# Reading a minibinder's interface with a phage DUF3127 protein

The surface our binder covers is built mostly from β-strands and their connecting loops, with aromatic side chains lying among charged and polar ones. It belongs to a DUF3127 domain-containing protein from an uncultured Caudovirales phage. Every structure and binding effect discussed here is computed rather than measured.

Target sequence: MNIEIKGQIVGINETEVKSEKFSKREFKVTTLDQYPNTYKIQVTNEKCPLLDKFKVGDEVNVHCNLNGRDWTNPTTQIVSNFISLDCWRIEQVTNEVKVENTILEDSKDLPF

Starting binder: SEEEELAREIADLIEGLEEIERENPDADIREIIRRSIRAVRSMPFSPADLEAARQYLLDVFNIIDRVEEEKQQ

A model of the two together, with the target as the first chain:
């Protein structure tokens, strides 16, 4: 299932090499809504360098596949469910310059 | 093309799993890999099936990581 997650990067791990043909790199994004969620997201192989131009604090739009799969342990026959977010594109969100409203406060208690 | 790049990615993922299978002493992990590769090779061939195969193979790598973590405890 293809989804988009917009938020702020809160962590970027180093690339982990699993074999000669497979590496992965995990990062975390926290949403900027009223009830924030933090998602662990991964990139793989040739996409691992995509994170090189991003840093913690960047606001991004992340394009992911949401994957879910049951897995049965062949020895115990116990079923586990496995969910992951596989990123294939990251875009930096450029905010417009905001005009801050300055609220003038009563200065009766300002010390010097 | 996009199909050629996807097919190449799938081939690389399978090769990565085969490398782990040859080197890993854990019988459960080797069985997971053998079953997973067999399942992908039996999938119907279509462009939509290539994306599903890619996702399936990525899931297998994540499952292997979890199994290894659990056994290190």
């Amino acid at each position: 299932m293809n989804i988009e997650i917009k938020g702020q990067i809160v962590g970027i791990n180093e690339t982990e090499v699993k074999s000669e043909k497979f590496s992965k790199r995990e990062f975390k994004v926290t949403t900027l809504d009223q009830y924030p969620n933090t998602y662990k997201i991964q990139v793989t192989n040739e996409k691992c360098p995509l994170l090189d131009k991003f840093k913690v604090g960047d606001e991004v739009n992340v394009h992911c596949n949401l994957n879910g799969r049951d897995w049965t342990n062949p020895t115990t026959q116990i079923v586990s469910n496995f969910i992951s977010l596989d990123c294939w594109r990251i875009e930096q969100v450029t905010n417009e310059v905001k005009v801050e409203n300055t609220i003038l406060e009563d200065s009766k208690d300002l010390p010097f | 093309s996009e199909e050629e790049e996807l097919a190449r990615e799938i081939a690389d993922l399978i090769e990565g799993l085969e490398e782990i299978e040859r080197e890993n002493p854990d019988a459960d992990i080797r069985e997971i890999i053998r079953r997973s590769i067999r399942a992908v090779r039996s999938m119907p061939f279509s462009p939509a099936d290539l994306e599903a195969a890619r996702q399936y193979l990525l899931d297998v790598f994540n499952i292997i990581d979890r199994v290894e973590e659990e056994k290190q405890q």

The binder has 73 residues in three helices. Helix 1 runs past the target's Ser19 to Phe22, helix 2 reaches its Trp71 and a nearby loop, and helix 3 crosses the strands bearing its Lys24, Arg69 and Phe82. Each mutant is made from the running best and compared with it. Changes always refer to the binder.

## D59I

Q: Evaluate D59I, in helix 3: better binder, worse binder, or equivalent?

A: A better binder, by prediction. Asp59 forms a salt bridge with the target's Arg69 but also sits near its negative Asp86. Isoleucine gives up both interactions and lies against target Phe82. Nonpolar contact and relief from repulsion probably outweigh the lost bridge. This mutant becomes the running best.

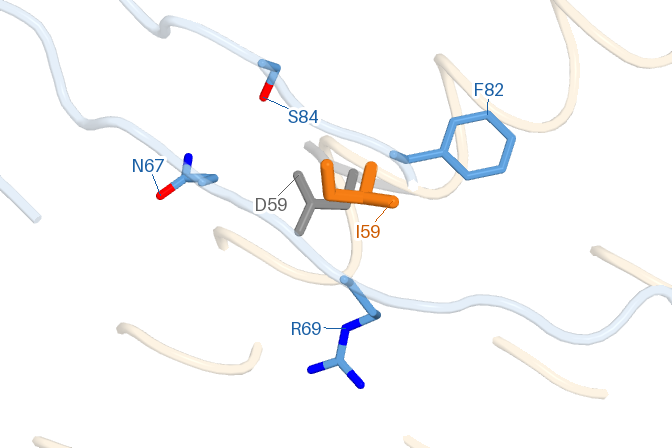
D59I with target Asn67, Arg69, Phe82 and Ser84; close-ups show old side chains in gray, new ones in orange and target residues in blue. These views use one predicted model apiece and draw its polar contacts as dashes; a bond that most other predictions lack is treated as absent in the text.

## E15V + F61Y

Q: What's the likely effect of E15V + F61Y, in helices 1 and 3?

A: Likely no real change in predicted binding. Valine rests against the target's Lys21 as glutamate does, and tyrosine keeps phenylalanine's contact with target Phe22, its hydroxyl finding no partner on the target. Neither change is kept.

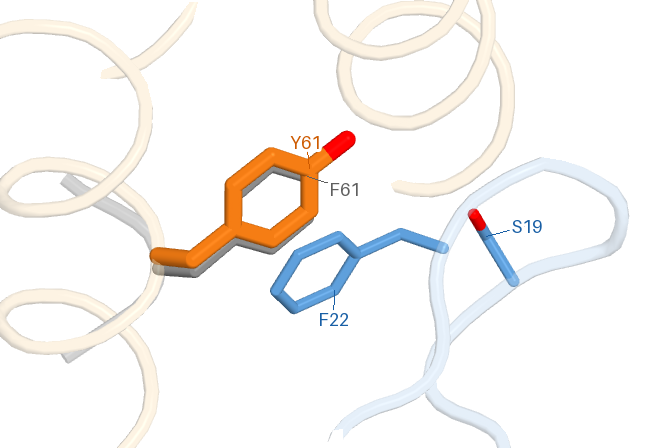
F61Y with target Ser19 and Phe22.

## Y56H

Q: True or false: Y56H, in helix 3, would outperform the running best in binding the target.

A: False, it is predicted to underperform. Tyr56 lies along the target's Arg69. Histidine keeps that contact and even adds a hydrogen bond, but perhaps the shorter side chain covers the arginine less well. Tyr56 stays.

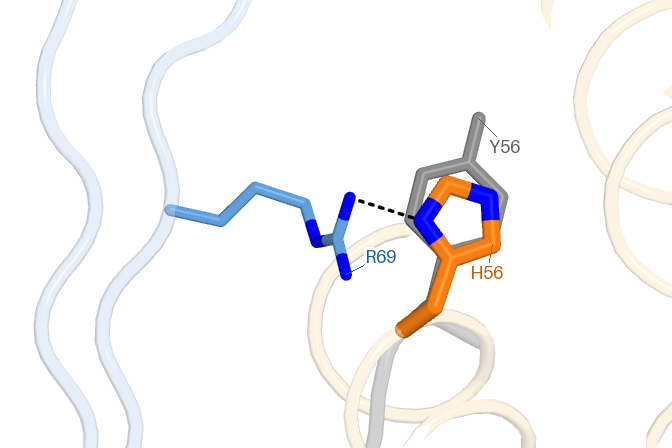
Y56H with target Arg69.

## R35E + L58T

Q: Does the R35E + L58T mutant hold on to the target more tightly?

A: Seemingly not; its predicted grip loosens drastically, and it cannot be placed reliably. In the running best, Arg35 of helix 2 touches the target's Pro74, and Leu58 of helix 3 meets its Phe22. Reversing a charge or shrinking a hydrophobic side chain could each be responsible. We keep neither.

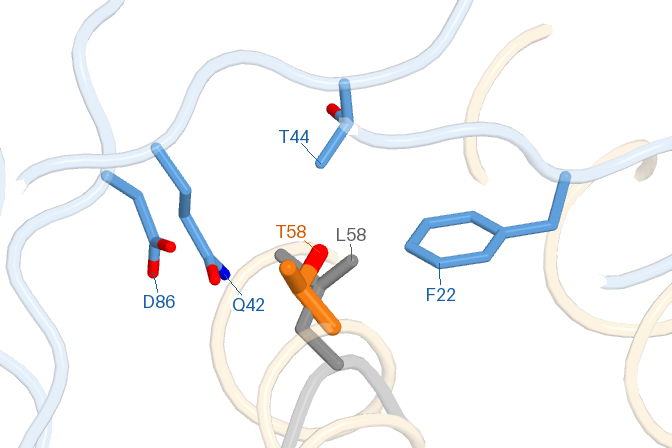
L58T with target Phe22, Gln42, Thr44 and Asp86.

## L13Y + R66F

Q: Is L13Y + R66F a better binder, a worse binder, or equivalent?

A: Better, as modelled. In helix 1, Tyr13 preserves leucine's contact with the target's Phe22 and adds a hydrogen bond to its Thr44. In helix 3, Phe66 replaces arginine against target Phe82, setting ring against ring. Both look chemically suitable, but we cannot divide the credit. The pair joins D59I in the running best.

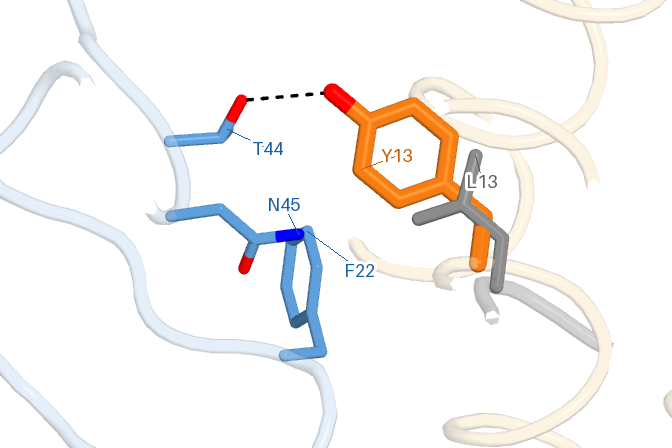
L13Y with target Phe22, Thr44 and Asn45.

## N62K + I63F

Q: What should we expect from N62K + I63F, both in helix 3?

A: Likely a large loss in predicted binding. Asn62 hydrogen-bonds to the target's Lys24, while Ile63 nestles against its Trp71 and Phe82. The mutant sits differently altogether: Lys62 only grazes target Thr75, and Phe63 finds no lasting partner. Repulsion between lysines or crowding by the ring might dislodge it. Both changes are dropped.

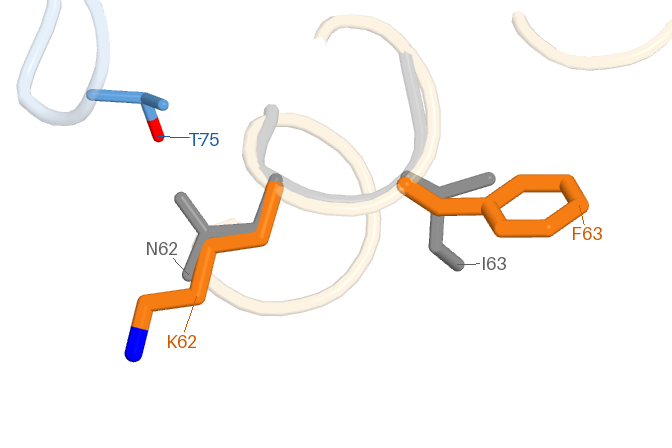
N62K + I63F with target Thr75, the old binder laid onto the new pose.

## N62I

Q: True or false: N62I would bind the target better than the running best.

A: False, the two are predicted to tie. Isoleucine trades the hydrogen bond to target Lys24 for nonpolar contact with target Phe82. That bond therefore seems replaceable, though with nothing gained, Asn62 remains.

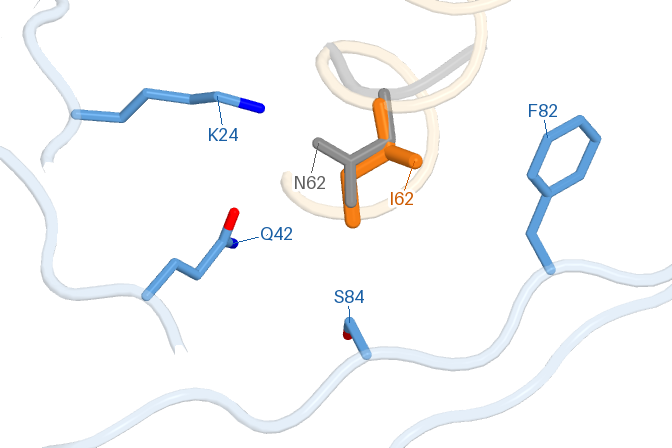
N62I with target Lys24, Gln42, Phe82 and Ser84.

## I32L

Q: Does I32L, in helix 2, tighten the binder's hold?

A: Seemingly not; the modelled hold weakens. Ile32 touches both Trp71 and Pro74 of the target, whereas leucine reaches only the tryptophan. These side chains are isomers, so the position of the branch probably matters. We keep isoleucine.

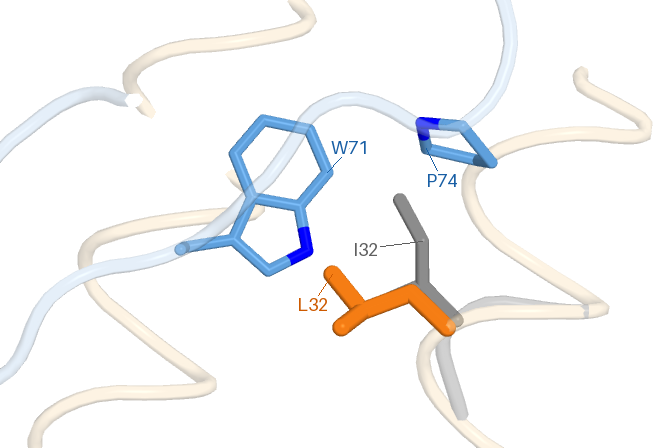
I32L with target Trp71 and Pro74.

## I63E

Q: Evaluate I63E: better, worse, or equivalent?

A: A far worse binder, by prediction, with no dependable placement on the target. Isoleucine offers a nonpolar surface to the target's Trp71 and Phe82. A carboxylate there would presumably have to shed water with little in return. Ile63 stays.

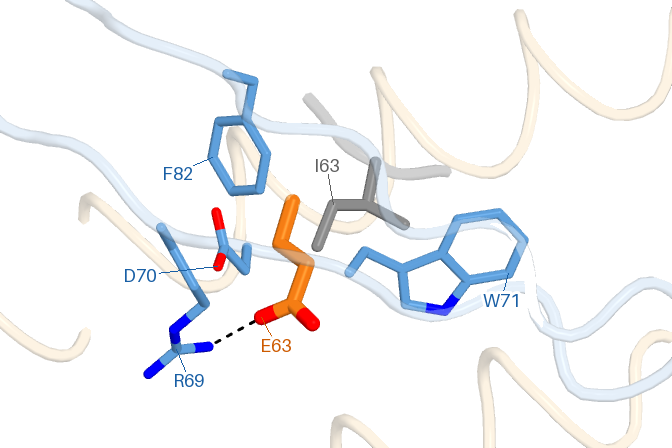
I63E with target Arg69, Asp70, Trp71 and Phe82.

## Y56R + N62P

Q: What's the likely effect of Y56R + N62P?

A: Likely a severe loss in predicted binding, with no trustworthy arrangement of the complex. The changes remove the binder's ring beside target Arg69 and its hydrogen bond to target Lys24. Proline lacks the backbone NH a helix needs and could distort helix 3, although this mutant alone cannot assign blame. Neither is carried forward.

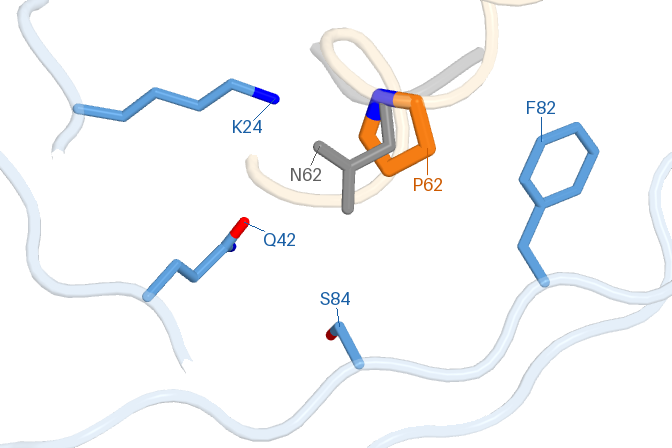
N62P with target Lys24, Gln42, Phe82 and Ser84, the mutant laid onto the earlier design's pose.

## Y13N + D28H

Q: True or false: Y13N + D28H would outperform the running best.

A: False, it is expected to bind less well. Asn13 hydrogen-bonds to the target's Asn45 but gives up tyrosine's contacts with its Phe22 and Thr44. In helix 2, His28 retains aspartate's hydrogen bond to target Thr75 and also leans on that residue. The missing tyrosine ring is a plausible cause, though it is not isolated. We discard both changes.

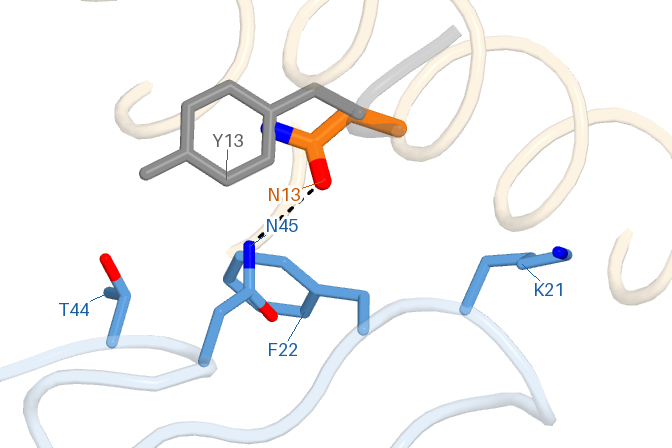
Y13N with target Lys21, Phe22, Thr44 and Asn45.

## Q55E

Q: Does Q55E, in helix 3, hold the target more tightly?

A: Seemingly not; its computed grip stays similar. Glutamate has nearly the shape of glutamine and lies against the target's Asn67 just as glutamine does. The added charge appears to matter little, and the running best stands.

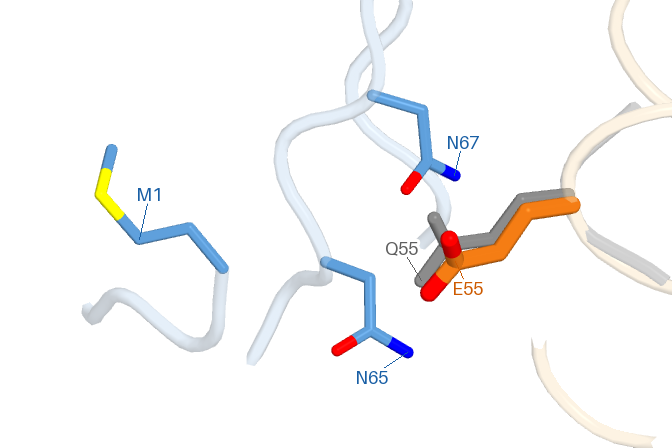
Q55E with target Met1, Asn65 and Asn67.

## I63K

Q: Is I63K better, worse, or equivalent as a binder?

A: Far worse, as modelled, with no convincing bound position. Lysine can interact favorably with aromatic rings, yet it does not replace isoleucine against the target's Trp71 and Phe82. Since both charges fare badly, this spot probably needs a compact nonpolar group. Ile63 is retained.

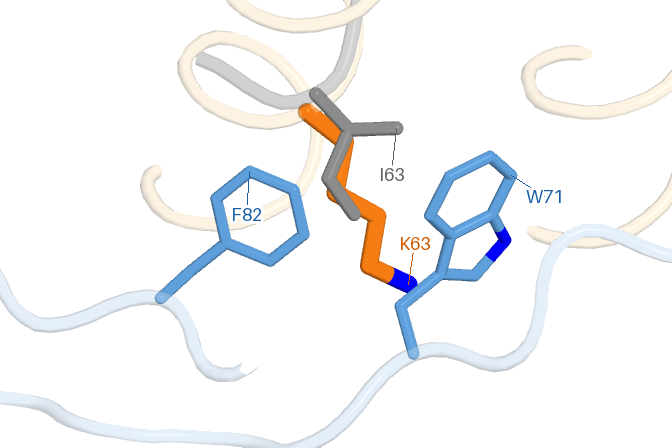
I63K with target Trp71 and Phe82.

## I59N

Q: What is I59N likely to do?

A: It likely causes a large loss in predicted binding. In the running best, Ile59 fits against the target's Arg69 and Phe82. Asparagine merely brushes target Asn67, Gly68, Arg69 and Ser84, and the binder's Asn62 loses its hydrogen bond to target Lys24. Asparagine offers neither isoleucine's nonpolar surface nor the original aspartate's salt bridge, which may explain the drop. Ile59 stays.

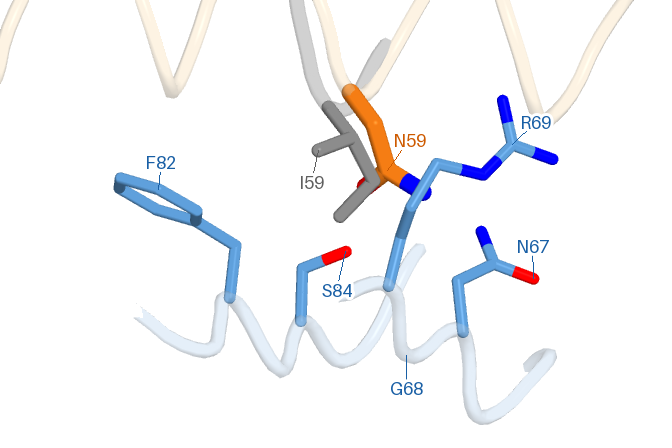
I59N with target Asn67, Gly68, Arg69, Phe82 and Ser84.

## Y56R

Q: True or false: Y56R alone would outperform the running best.

A: False, the prediction is a tie. Arg56 lies against the target's Arg69 despite their like charges, and the binder's Glu15 gains a salt bridge with target Lys21. Arginine, like tyrosine and unlike histidine, may have the reach to cover Arg69. The tie also points to proline as the likely culprit in Y56R + N62P. We keep Tyr56.

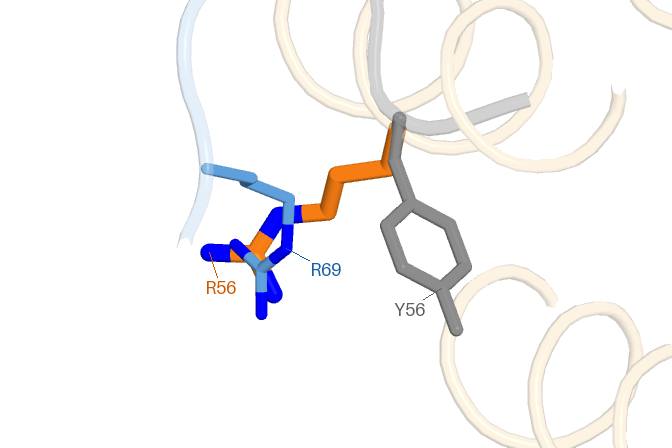
Y56R with target Arg69.

## E9D + G16H

Q: Does E9D + G16H, both in helix 1, strengthen the grip?

A: Seemingly not; the predicted grip loosens. The shorter Asp9 loses glutamate's salt bridge with the target's Lys47 while remaining near its negative Glu46. Gly16 hydrogen-bonds through its backbone to target Ser19. Histidine also bonds to that serine and touches target Lys18 and Phe22, but the binder's Glu19 loses its hold on target Ser19 and Glu20. Either change could be costly, and neither is kept.

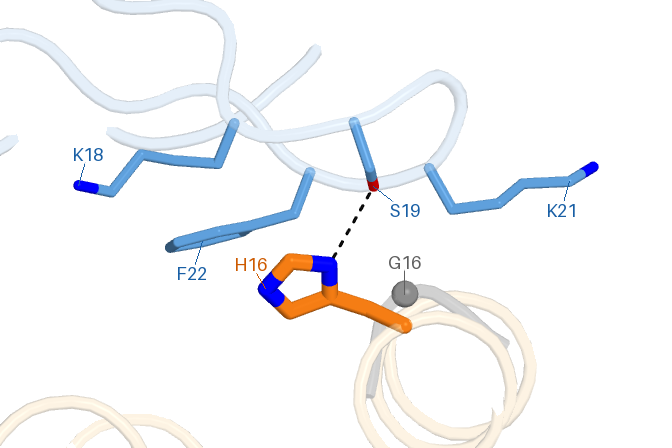
G16H with target Lys18, Ser19, Lys21 and Phe22.

## E9R

Q: Evaluate E9R: better binder, worse binder, or equivalent?

A: A worse binder, by prediction. Arginine turns the repulsion from target Glu46 into a salt bridge, but forfeits the bridge to target Lys47. Aspartate loses that bridge too, so reaching Lys47 may be what counts, though the contacts do not show why. Glu9 remains.

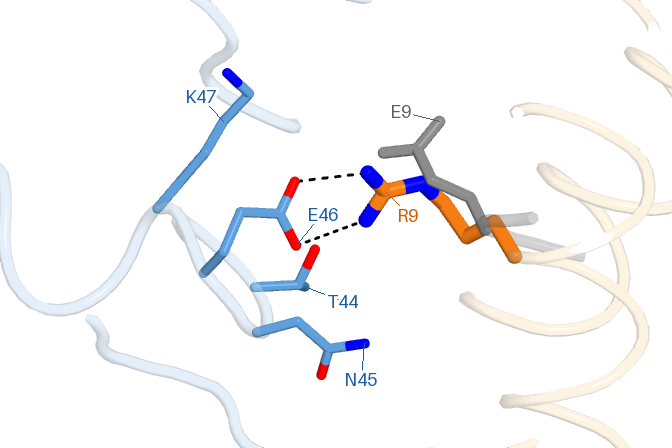
E9R with target Thr44, Asn45, Glu46 and Lys47.

## G16L

Q: What's the likely effect of G16L?

A: Likely a steep loss in predicted binding. Leucine presses against the target's Ser19 and Phe22, and the backbone hydrogen bond to that serine disappears. The binder's Tyr13 switches its hydrogen bond from target Thr44 to Asn45, and its Glu15 leaves target Lys21. As with histidine, added bulk seems to unseat neighboring contacts of helix 1. We keep Gly16.

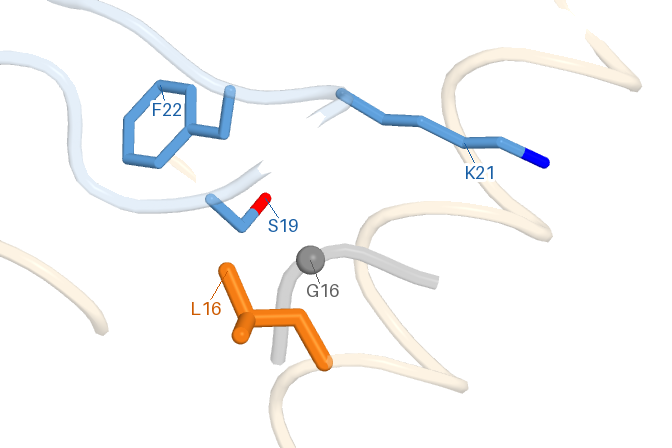
G16L with target Ser19, Lys21 and Phe22.

## Q55G

Q: True or false: Q55G would outperform the running best in binding the target.

A: True, it is predicted to outperform it. Glycine keeps only a faint touch on the target's Asn67, where glutamine rests. Elsewhere, the binder's Tyr13 settles against target Thr44 and its Phe66 reaches target Trp71. Glycine usually destabilizes helices, but removing the bulk that glutamine and glutamate share may let the binder seat more snugly. This mutant becomes the running best.

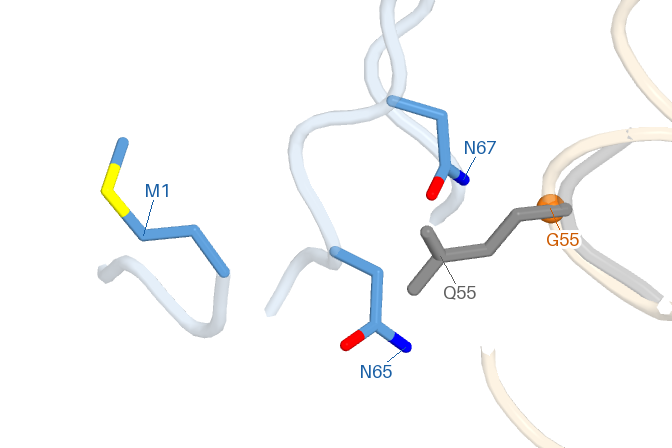
Q55G with target Met1, Asn65 and Asn67.

## What this target wants from a binder

The best design overall carries L13Y + Q55G + D59I + R66F. It is predicted to bind far better than the starting design, and its interface is modelled with confidence.

Final binder: SEEEELAREIADYIEGLEEIERENPDADIREIIRRSIRAVRSMPFSPADLEAARGYLLIVFNIIDFVEEEKQQ

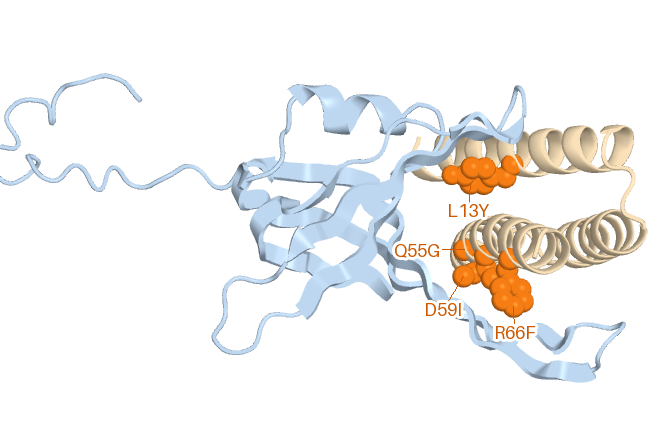
The whole final complex, with the target in pale blue, the binder in pale orange and side chains that differ from the start as orange spheres.

The predictions favor a close-fitting nonpolar surface over the target's Trp71 and Phe82. The binder's Ile32, Ile59, Ile63, Phe66 and Val67 provide it, with the clearest evidence for isoleucine at 32, 59 and 63. The target's Phe22 is covered by the binder's Phe61 and Tyr13, whose hydroxyl also reaches target Thr44, beside binder Leu58. Tyr13 and Phe66 are supported only as a pair.

The predictions also favor leaving room, with glycine at binder positions 16 and 55. Position 56 suits a long side chain with a flat end, tyrosine or arginine, against target Arg69, and position 62 accepts asparagine or isoleucine. Among the charges, binder Glu9 pairs with target Lys47, and binder Asp65, never varied, pairs with target Lys18 and Lys24.

They disfavor charge at binder position 63, small polar residues at 59, bulk at 16 and probably proline within helix 3. They also caution against chasing a new hydrogen bond or salt bridge at the expense of a side chain that already fits.